The target is a bacterial HAD family hydrolase.

Target sequence: MSNKKIYAFDVDDTLEISKGPVPVGELRRLRLEGHVVGLCGNWAVFTNAVPGWENLVSFLGPVGTSKEEFLRQIKKYCKANEYILVGNDPAVFGGSNDRGAASAAGWRFIQEQNFANGER

Starting minibinder sequence: NSKFNFIFFKRDDLPLEKLKDEDGDDIVITLKREDDIVYIRFKRENGEVVQEIEIDKETKEVKVNGKKIKLQ

In silico complex, binder last:
Amino acid sequence: MSNKKIYAFDVDDTLEISKGPVPVGELRRLRLEGHVVGLCGNWAVFTNAVPGWENLVSFLGPVGTSKEEFLRQIKKYCKANEYILVGNDPAVFGGSNDRGAASAAGWRFIQEQNFANGER
Amino acid sequence: NSKFNFIFFKRDDLPLEKLKDEDGDDIVITLKREDDIVYIRFKRENGEVVQEIEIDKETKEVKVNGKKIKLQ
Repeated sequence: MSNKKIYAFDVDDTLEISKGPVPVGELRRLRLEGHVVGLCGNWAVFTNAVPGWENLVSFLGPVGTSKEEFLRQIKKYCKANEYILVGNDPAVFGGSNDRGAASAAGWRFIQEQNFANGER
Repeated sequence: NSKFNFIFFKRDDLPLEKLKDEDGDDIVITLKREDDIVYIRFKRENGEVVQEIEIDKETKEVKVNGKKIKLQ
């Protein structure tokens, strides 16, 4: 596949294991399609809740910094055709400003419900 | 202080550029599992560990260089 993308997912209010609409199985599906999948958020919730989590995601963070800074570092070290953050939009849903972090780091943003509805 | 603000642990599916510390030295990441603890170590070529992350599945603690942290 020449269309490798890197997807980063927020956890809280984005993934099903933390009150969000995105099933964990979609992360597996993206990986089977040849994409890189990781987490950008409260990833300890994921590692505690998902058996075999180390086989589903290739990166986790942030660790001691902002989401924006973390996303910049992923882009610095990992080359892909596109960089997508799936997460919450504070203008539509309360919580973290994932859209702002993605915009500042040069990532495309997909609101979590739109991703659950098929947006890629 | 933490030198890296991310965790990489599956390199076979990443088009990862050569990872370097702030001084330009090459960094290799290793993952080791002991019981309920996953150790992720960032090492220089000479074997020096410059950052270690512990993930304890039982206590749900995350430590960076031995210091408990809170995730955001």

Every structure and binding outcome described here comes from computational prediction, and none has been measured.

What happens when the loop near the binder's N-terminus takes the mutations Asn5Tyr/Ile7Trp? The variant ranks about the same as the starting design, which stays in place. Tyr5 keeps the backbone hydrogen bond to the target's Val63, adds one to Gln73 and reaches Phe70. Trp7 keeps its backbone bond to the target's Leu60 but gives up isoleucine's nonpolar contacts with Trp43, Leu60 and Val63. The gains and losses may cancel.

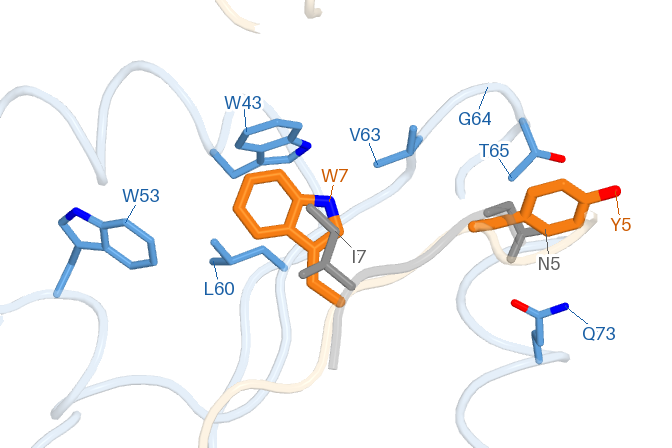
Asn5Tyr/Ile7Trp near the target's Trp43, Leu60, Val63 and Gln73, with old side chains gray, new ones orange and target residues blue. The close-ups each come from a single predicted structure, whose polar contacts are dashed; the text goes by what most predictions agree on, which may be fewer bonds.

How does the binder fare with Phe9Ile/Glu17Arg, farther along that loop? The ranking is essentially unchanged, and neither mutation is kept. The smaller Ile9 still meets the target's Trp53, Glu54 and Ser58 and forms a backbone hydrogen bond with Ser58, but loses Val57, Phe59 and Leu60. Arg17 adds hydrogen bonds to the target's backbone at Lys75, Lys76 and Cys78, with no net benefit to the pair.

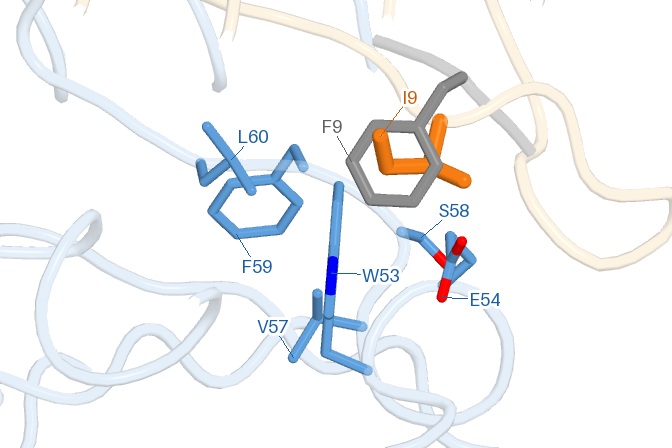
Phe9Ile beside the target's Trp53, Glu54, Ser58 and Phe59.

What about Asn5Pro/Leu14Ser, also in that loop? This variant ranks better and becomes the best design so far. Pro5 preserves asparagine's backbone bond to the target's Val63 and its contacts with Thr65 and Gln73. Ser14 lets go of the target's Val36 and Cys78, while the binder's Leu16 picks up Cys78, and its Leu31 and Ile53 meet the target's Trp53 and Val63, respectively. Proline may stiffen the loop in a useful shape, but either mutation could be responsible.

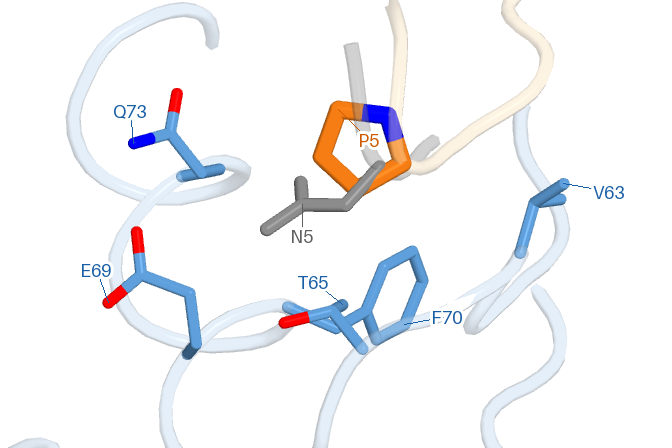
Asn5Pro with the target's Val63, Thr65 and Gln73.

With those carried forward, what does Phe9Leu/Lys60Ser do to the loop and the binder's fourth strand? Predicted binding is stronger, making this the best design so far. Leu9 keeps the backbone bond to the target's Ser58 and contact with Trp53, trading Leu60 for Glu54 and Val57. Where lysine only grazed the target's Asn48, Ser60 hydrogen-bonds to it and rests against Ala44. The backbone of the binder's Asp56 and Lys57 also bonds to Asn48, so the short serine may let this region settle closer.

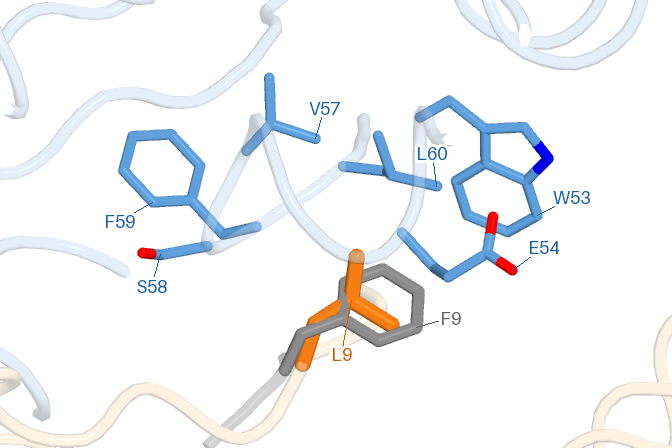
Phe9Leu among the target's Trp53, Glu54, Val57, Ser58 and Leu60.

How does Pro5Trp/Lys57Ser, changing separate binder loops, compare? It ranks worse and is dropped. Trp5 retains the contacts with the target's Val63 and Thr65 and adds Gln73, while Ser57 makes the same backbone bond to Asn48 as lysine did. The contacts do not explain the decline.

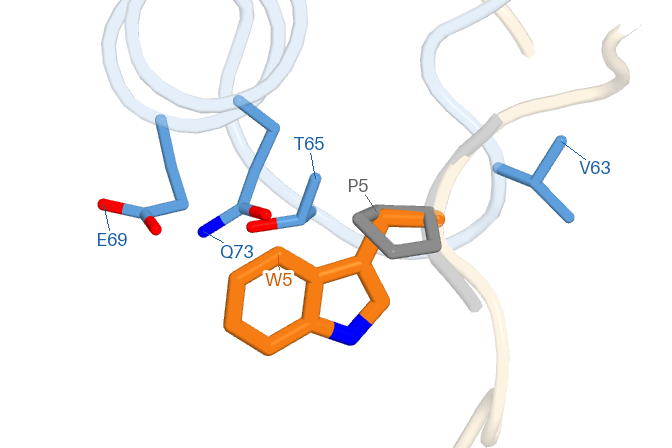
Pro5Trp next to the target's Val63, Thr65 and Gln73.

What follows from Ser2His/Ser60Leu, at the binder's N-terminus and in its fourth strand? Predicted binding is about level with the best design so far, which stands. His2 touches the target's Gly64 in place of serine's hydrogen bond to the Val63 backbone. The binder's new leucine lies against the target's Val45 and Asn48, but the hydrogen bonds to Asn48 from binder positions 56, 57 and 60 disappear. Those bonds look dispensable, perhaps because nonpolar contact can stand in for them.

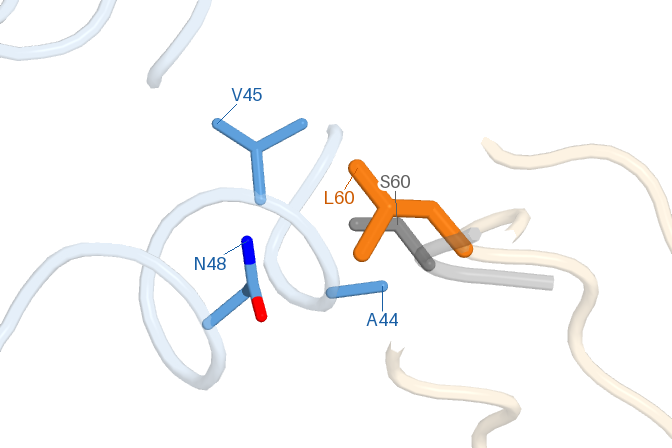
Ser60Leu with the target's Ala44, Val45 and Asn48.

What if the binder's long loop and fourth strand each receive a lysine, in Asp13Lys/Val62Lys? The variant ranks far worse and is discarded. The prediction cannot place the binder reliably, so there are no new contacts to read. Asp13 had no stable partner in the best design so far, whereas Val62 sat against the target's Trp43. Lysine may fit poorly in valine's compact site, or be repelled at position 13 by the target's Arg31, which paired with Asp13 in the starting design.

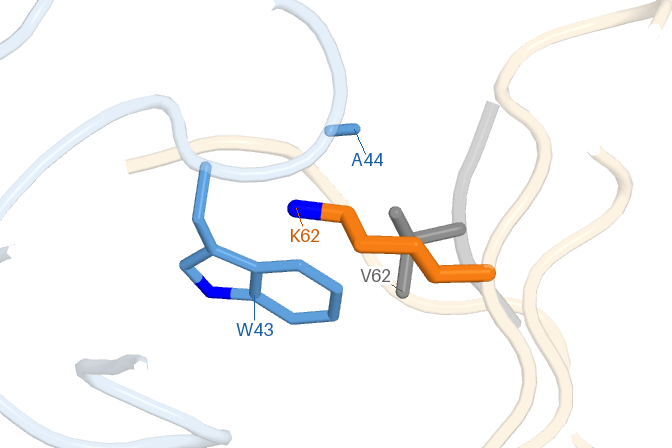
Val62Lys with the target's Trp43 and Ala44.

How does the N-terminal loop respond to Ser2Val/Pro5Phe? The ranking holds steady, and the variant is not adopted. Val2 still touches the target's Val63 but cannot make serine's side-chain hydrogen bond. Phe5 keeps the backbone bond to Val63 and contact with Thr65, and reaches Glu69. That backbone bond has survived every side chain tried at position 5, which may be why the position accepts varied residues.

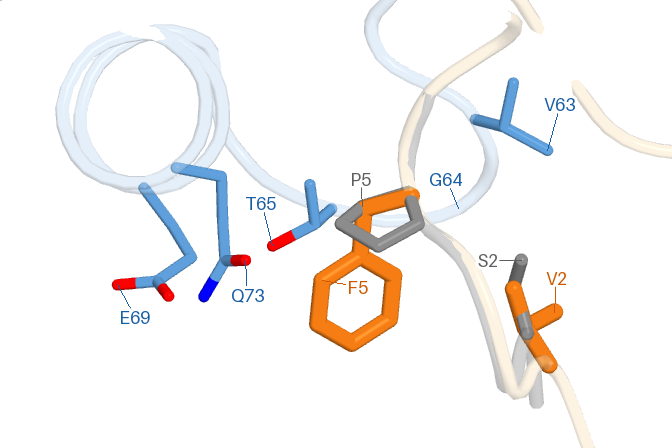
Pro5Phe and Ser2Val near the target's Val63, Thr65 and Glu69.

Where does Leu19Glu/Val62Leu, in the long loop and fourth strand, leave the binder? Predicted binding is far weaker, and the mutations are rejected. No dependable arrangement of the complex emerges. Leu19 had rested against the target's Tyr77, a nonpolar contact that charged glutamate would replace poorly. Leucine at 62 stays hydrophobic but differs in size and branching from the valine beside the target's Trp43. Both replacements of Val62 accompany a collapse, which suggests a tight fit, though neither was tested alone.

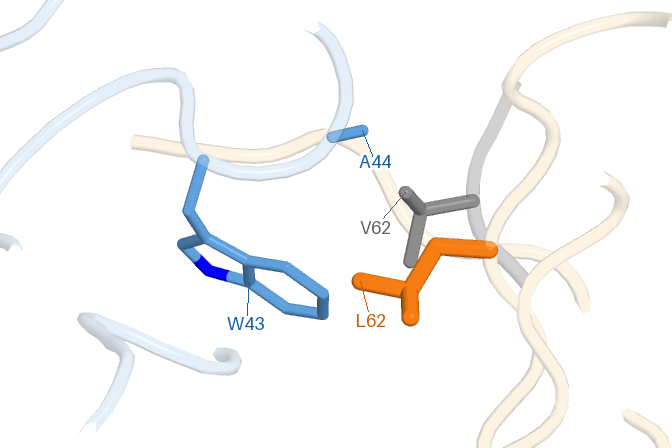
Val62Leu with the target's Trp43 and Ala44.

What comes of Arg11Tyr/Ile55Met, in the binder's long loop and third strand? It ranks worse, so the best design so far is unchanged. Tyr11 removes a positive charge near the target's Arg31, hydrogen-bonds to that residue and keeps touching Asn55. The binder's Met55 holds on to the target's Trp43 and extends to Thr47 and Trp53. These contacts look favorable and leave the result unexplained, although flexible methionine might support the strand less well than isoleucine.

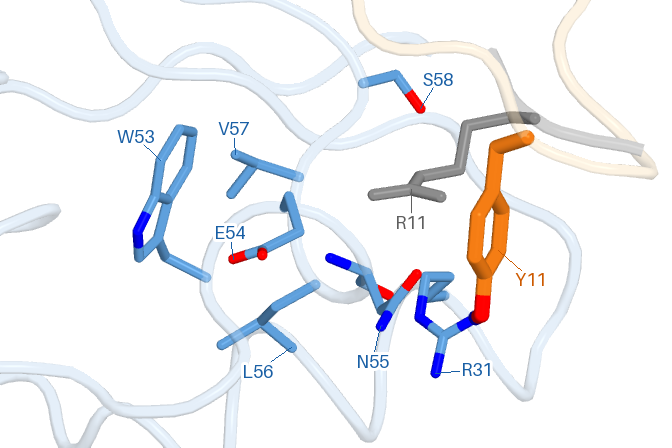
Arg11Tyr near the target's Arg31 and Asn55.

And Leu9Val/Ile55Tyr, in the same loop and strand? This pair ranks far worse and is set aside. Val9 keeps the backbone bond to the target's Ser58 and contact with Glu54, but no longer reaches Trp53 or Val57. Tyr55 stays against the target's Trp43 and hydrogen-bonds to Thr47 and the Ala44 backbone, while the binder's Asp56 and Lys57 lose their bonds to Asn48. Valine may be too short for its site, or tyrosine too bulky for its own.

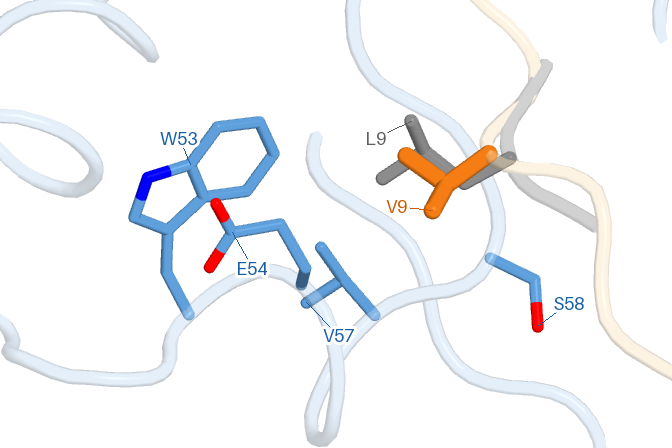
Leu9Val beside the target's Trp53, Glu54, Val57 and Ser58.

What is the effect of Ile7Val/Arg11Asn in the long loop? The variant ranks better and takes over as the best design so far. Val7 keeps its backbone bond and side-chain contact with the target's Leu60, though it gives up Trp43 and Val63. Asn11 removes the like-charge pairing with the target's Arg31 and hydrogen-bonds to Arg31, Ser58 and the backbone of Glu54 and Val57. Tyrosine also removed that charge, in a variant that ranked worse, so the small amide's fit to the target backbone may matter more than charge relief.

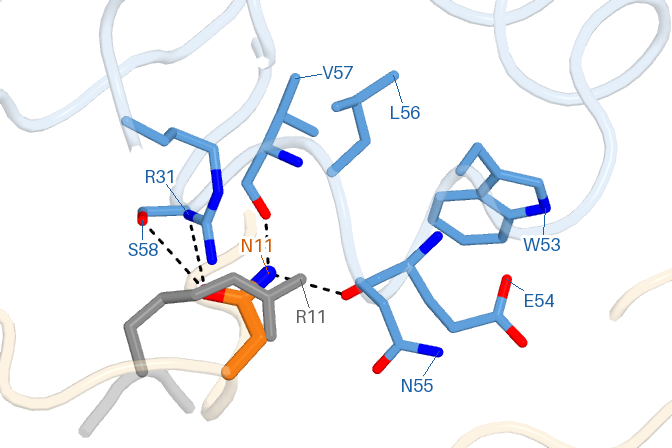
Arg11Asn among the target's Arg31, Glu54, Asn55, Val57 and Ser58.

Building on that design, how does Leu9His/Gln72Arg, in the long loop and at the C-terminus, turn out? Predicted binding is much weaker, and neither mutation stays. His9 touches the target's Glu54 and hydrogen-bonds to its backbone, but loses leucine's contacts with Trp53 and Val57 and the backbone bond to Ser58. Arg72 only brushes the target's Lys67, where glutamine had rested, and a few other residues. As with valine, losing Trp53 at position 9 goes with a large drop, though arginine's charge near Lys67 could contribute.

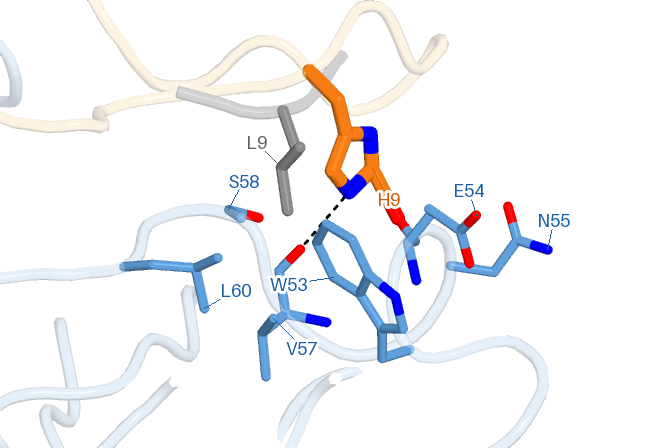
Leu9His with the target's Trp53, Glu54, Val57 and Ser58.

What happens with Phe6His/Leu71Tyr, near opposite ends of the binder? The variant ranks far worse and is not kept. His6 meets the same target residues as phenylalanine, namely Phe70, Gln73 and Tyr77, but offers this largely aromatic patch a more polar ring. Tyr71 loses leucine's seat on the target's Trp43 and Ala44 and merely skims Gly41, Asn42 and Pro62. Either change could weaken a hydrophobic anchor.

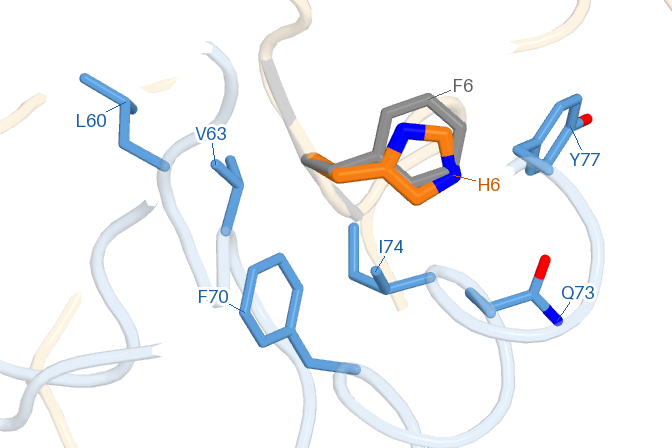
Phe6His against the target's Phe70, Gln73 and Tyr77.

How do aromatic residues in separate binder loops, Val7Phe/Lys57Tyr, compare? They rank far worse, leaving the best design so far in place. Phe7 loses the backbone bond to the target's Leu60 and occupies the site formed by Phe59, Ile74, Tyr77 and Cys78, previously used by the binder's Phe8. Pro5 also loses its backbone bond to the target's Val63, suggesting that the loop has slipped along the surface. Tyr57 trades the target's Asn48 for Thr47 and Trp53. Tryptophan at position 7 kept the Leu60 bond in an earlier variant, so bulk alone is an unlikely explanation.

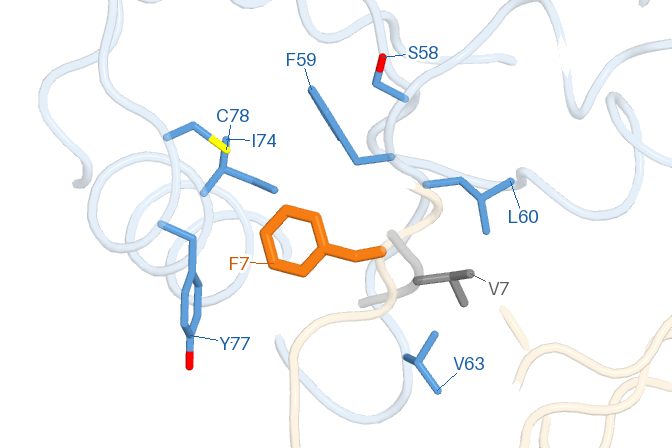
Val7Phe with the target's Phe59, Leu60, Ile74, Tyr77 and Cys78.

What does Leu16Pro/Ile37Phe, in the binder's long loop and second strand, bring? Predicted binding is stronger, and this becomes the best design so far. Pro16 only lightly meets the target's Tyr77 and Cys78, where leucine had lain against Ser58 and Cys78. Neither residue at position 37 has a lasting target contact. The binder's Phe8 gains the target's Cys78, and its Ser60 gains Val45. The benefit may be indirect, through loop shape or the binder's own packing.

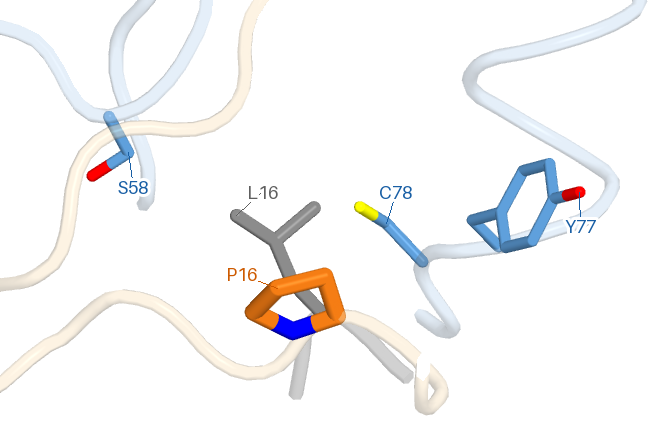
Leu16Pro near the target's Ser58, Tyr77 and Cys78.

From there, how does Phe6Leu/Pro16Tyr fare in the long loop? It ranks worse and is passed over. Leu6 keeps the target's Phe70 and Gln73 but loses Tyr77, while Tyr16 settles against Cys78. Together with the histidine variant, this suggests that position 6 prefers a large nonpolar ring, although losing proline's rigidity could also matter.

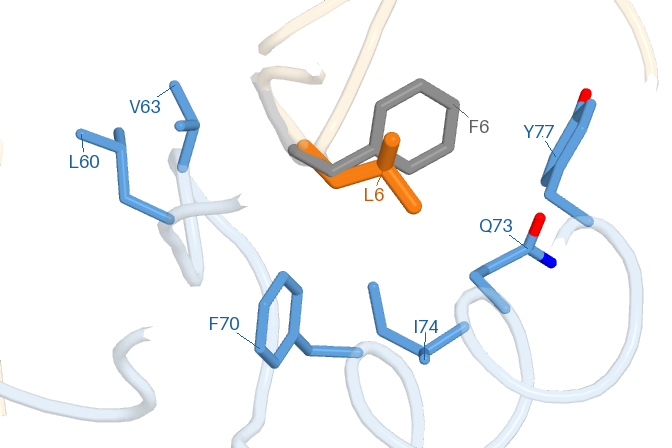
Phe6Leu beside the target's Phe70, Gln73 and Tyr77.

What about leucines in the long loop and third strand, Asn11Leu/Ile55Leu? The variant ranks far worse and is discarded. Leu11 cannot make asparagine's hydrogen bonds to the target's Ser58 and the Val57 backbone, and ends up just grazing Tyr77. The binder's Leu55 leaves the target's Trp43 for faint contact with Thr47, and its Phe8 loses Phe59 and Ile74. The binder appears to have shifted, and either mutation could be the cause.

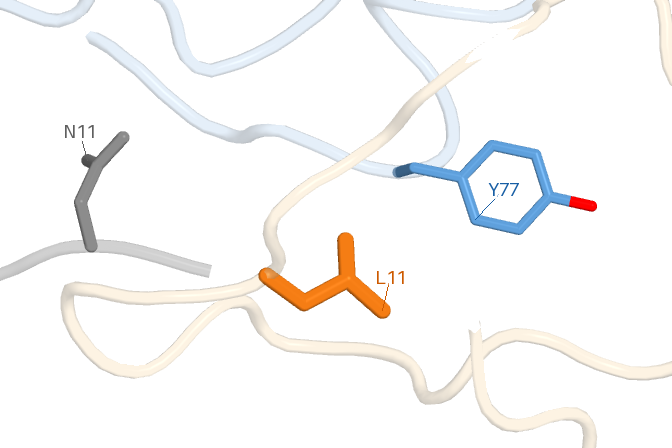
Asn11Leu with the target's Tyr77, shown with the old binder laid onto the new pose.

The best design overall carries Asn5Pro/Ile7Val/Phe9Leu/Arg11Asn/Leu14Ser/Leu16Pro/Ile37Phe/Lys60Ser. It ranks far better than the starting design, and its interface is predicted with confidence.

Final sequence: NSKFPFVFLKNDDSPPEKLKDEDGDDIVITLKREDDFVYIRFKRENGEVVQEIEIDKETSEVKVNGKKIKLQ

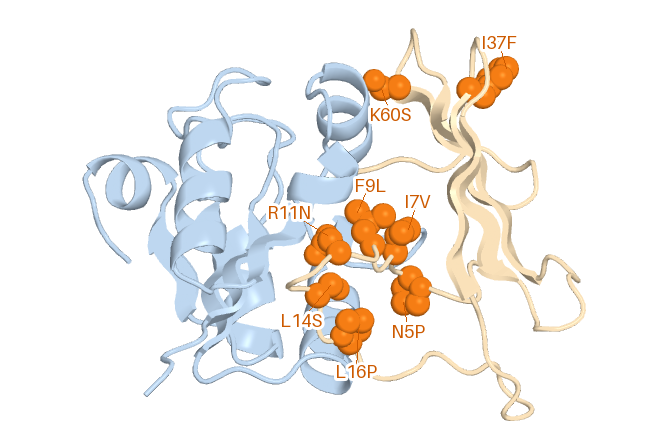
The whole final complex, with the target pale blue, the binder pale orange and side chains that differ from the start as orange spheres.

What does this target want from a binder? The predictions favor an extended loop whose backbone at positions 5, 7 and 9 hydrogen-bonds to the target's Val63, Leu60 and Ser58, respectively. Along that loop they favor proline at 5, a compact nonpolar residue at 7 and a hydrophobic one at 9 that reaches the target's Trp53. The binder's Phe6 covers the target's Phe70 and Tyr77, its Phe8 fills the site around Phe59, Ile74 and Cys78, and its Leu19 adds contact with Tyr77. Position 11 does best with a small polar side chain that bonds to the target's Val57 and Ser58, beside an acidic Asp13 facing Arg31.

Around the target's Trp43, the predictions favor keeping the binder's Ile55, Val62 and Leu71, since every variant that replaced one ranked worse. Positions 2 and 60 appear more forgiving. The modelled results argue against short or polar residues at 9, replacing Phe6, putting large or nonpolar residues at 11, and anything that slides the loop off its backbone bonds. Because the mutations came in pairs, each of these preferences remains an inference.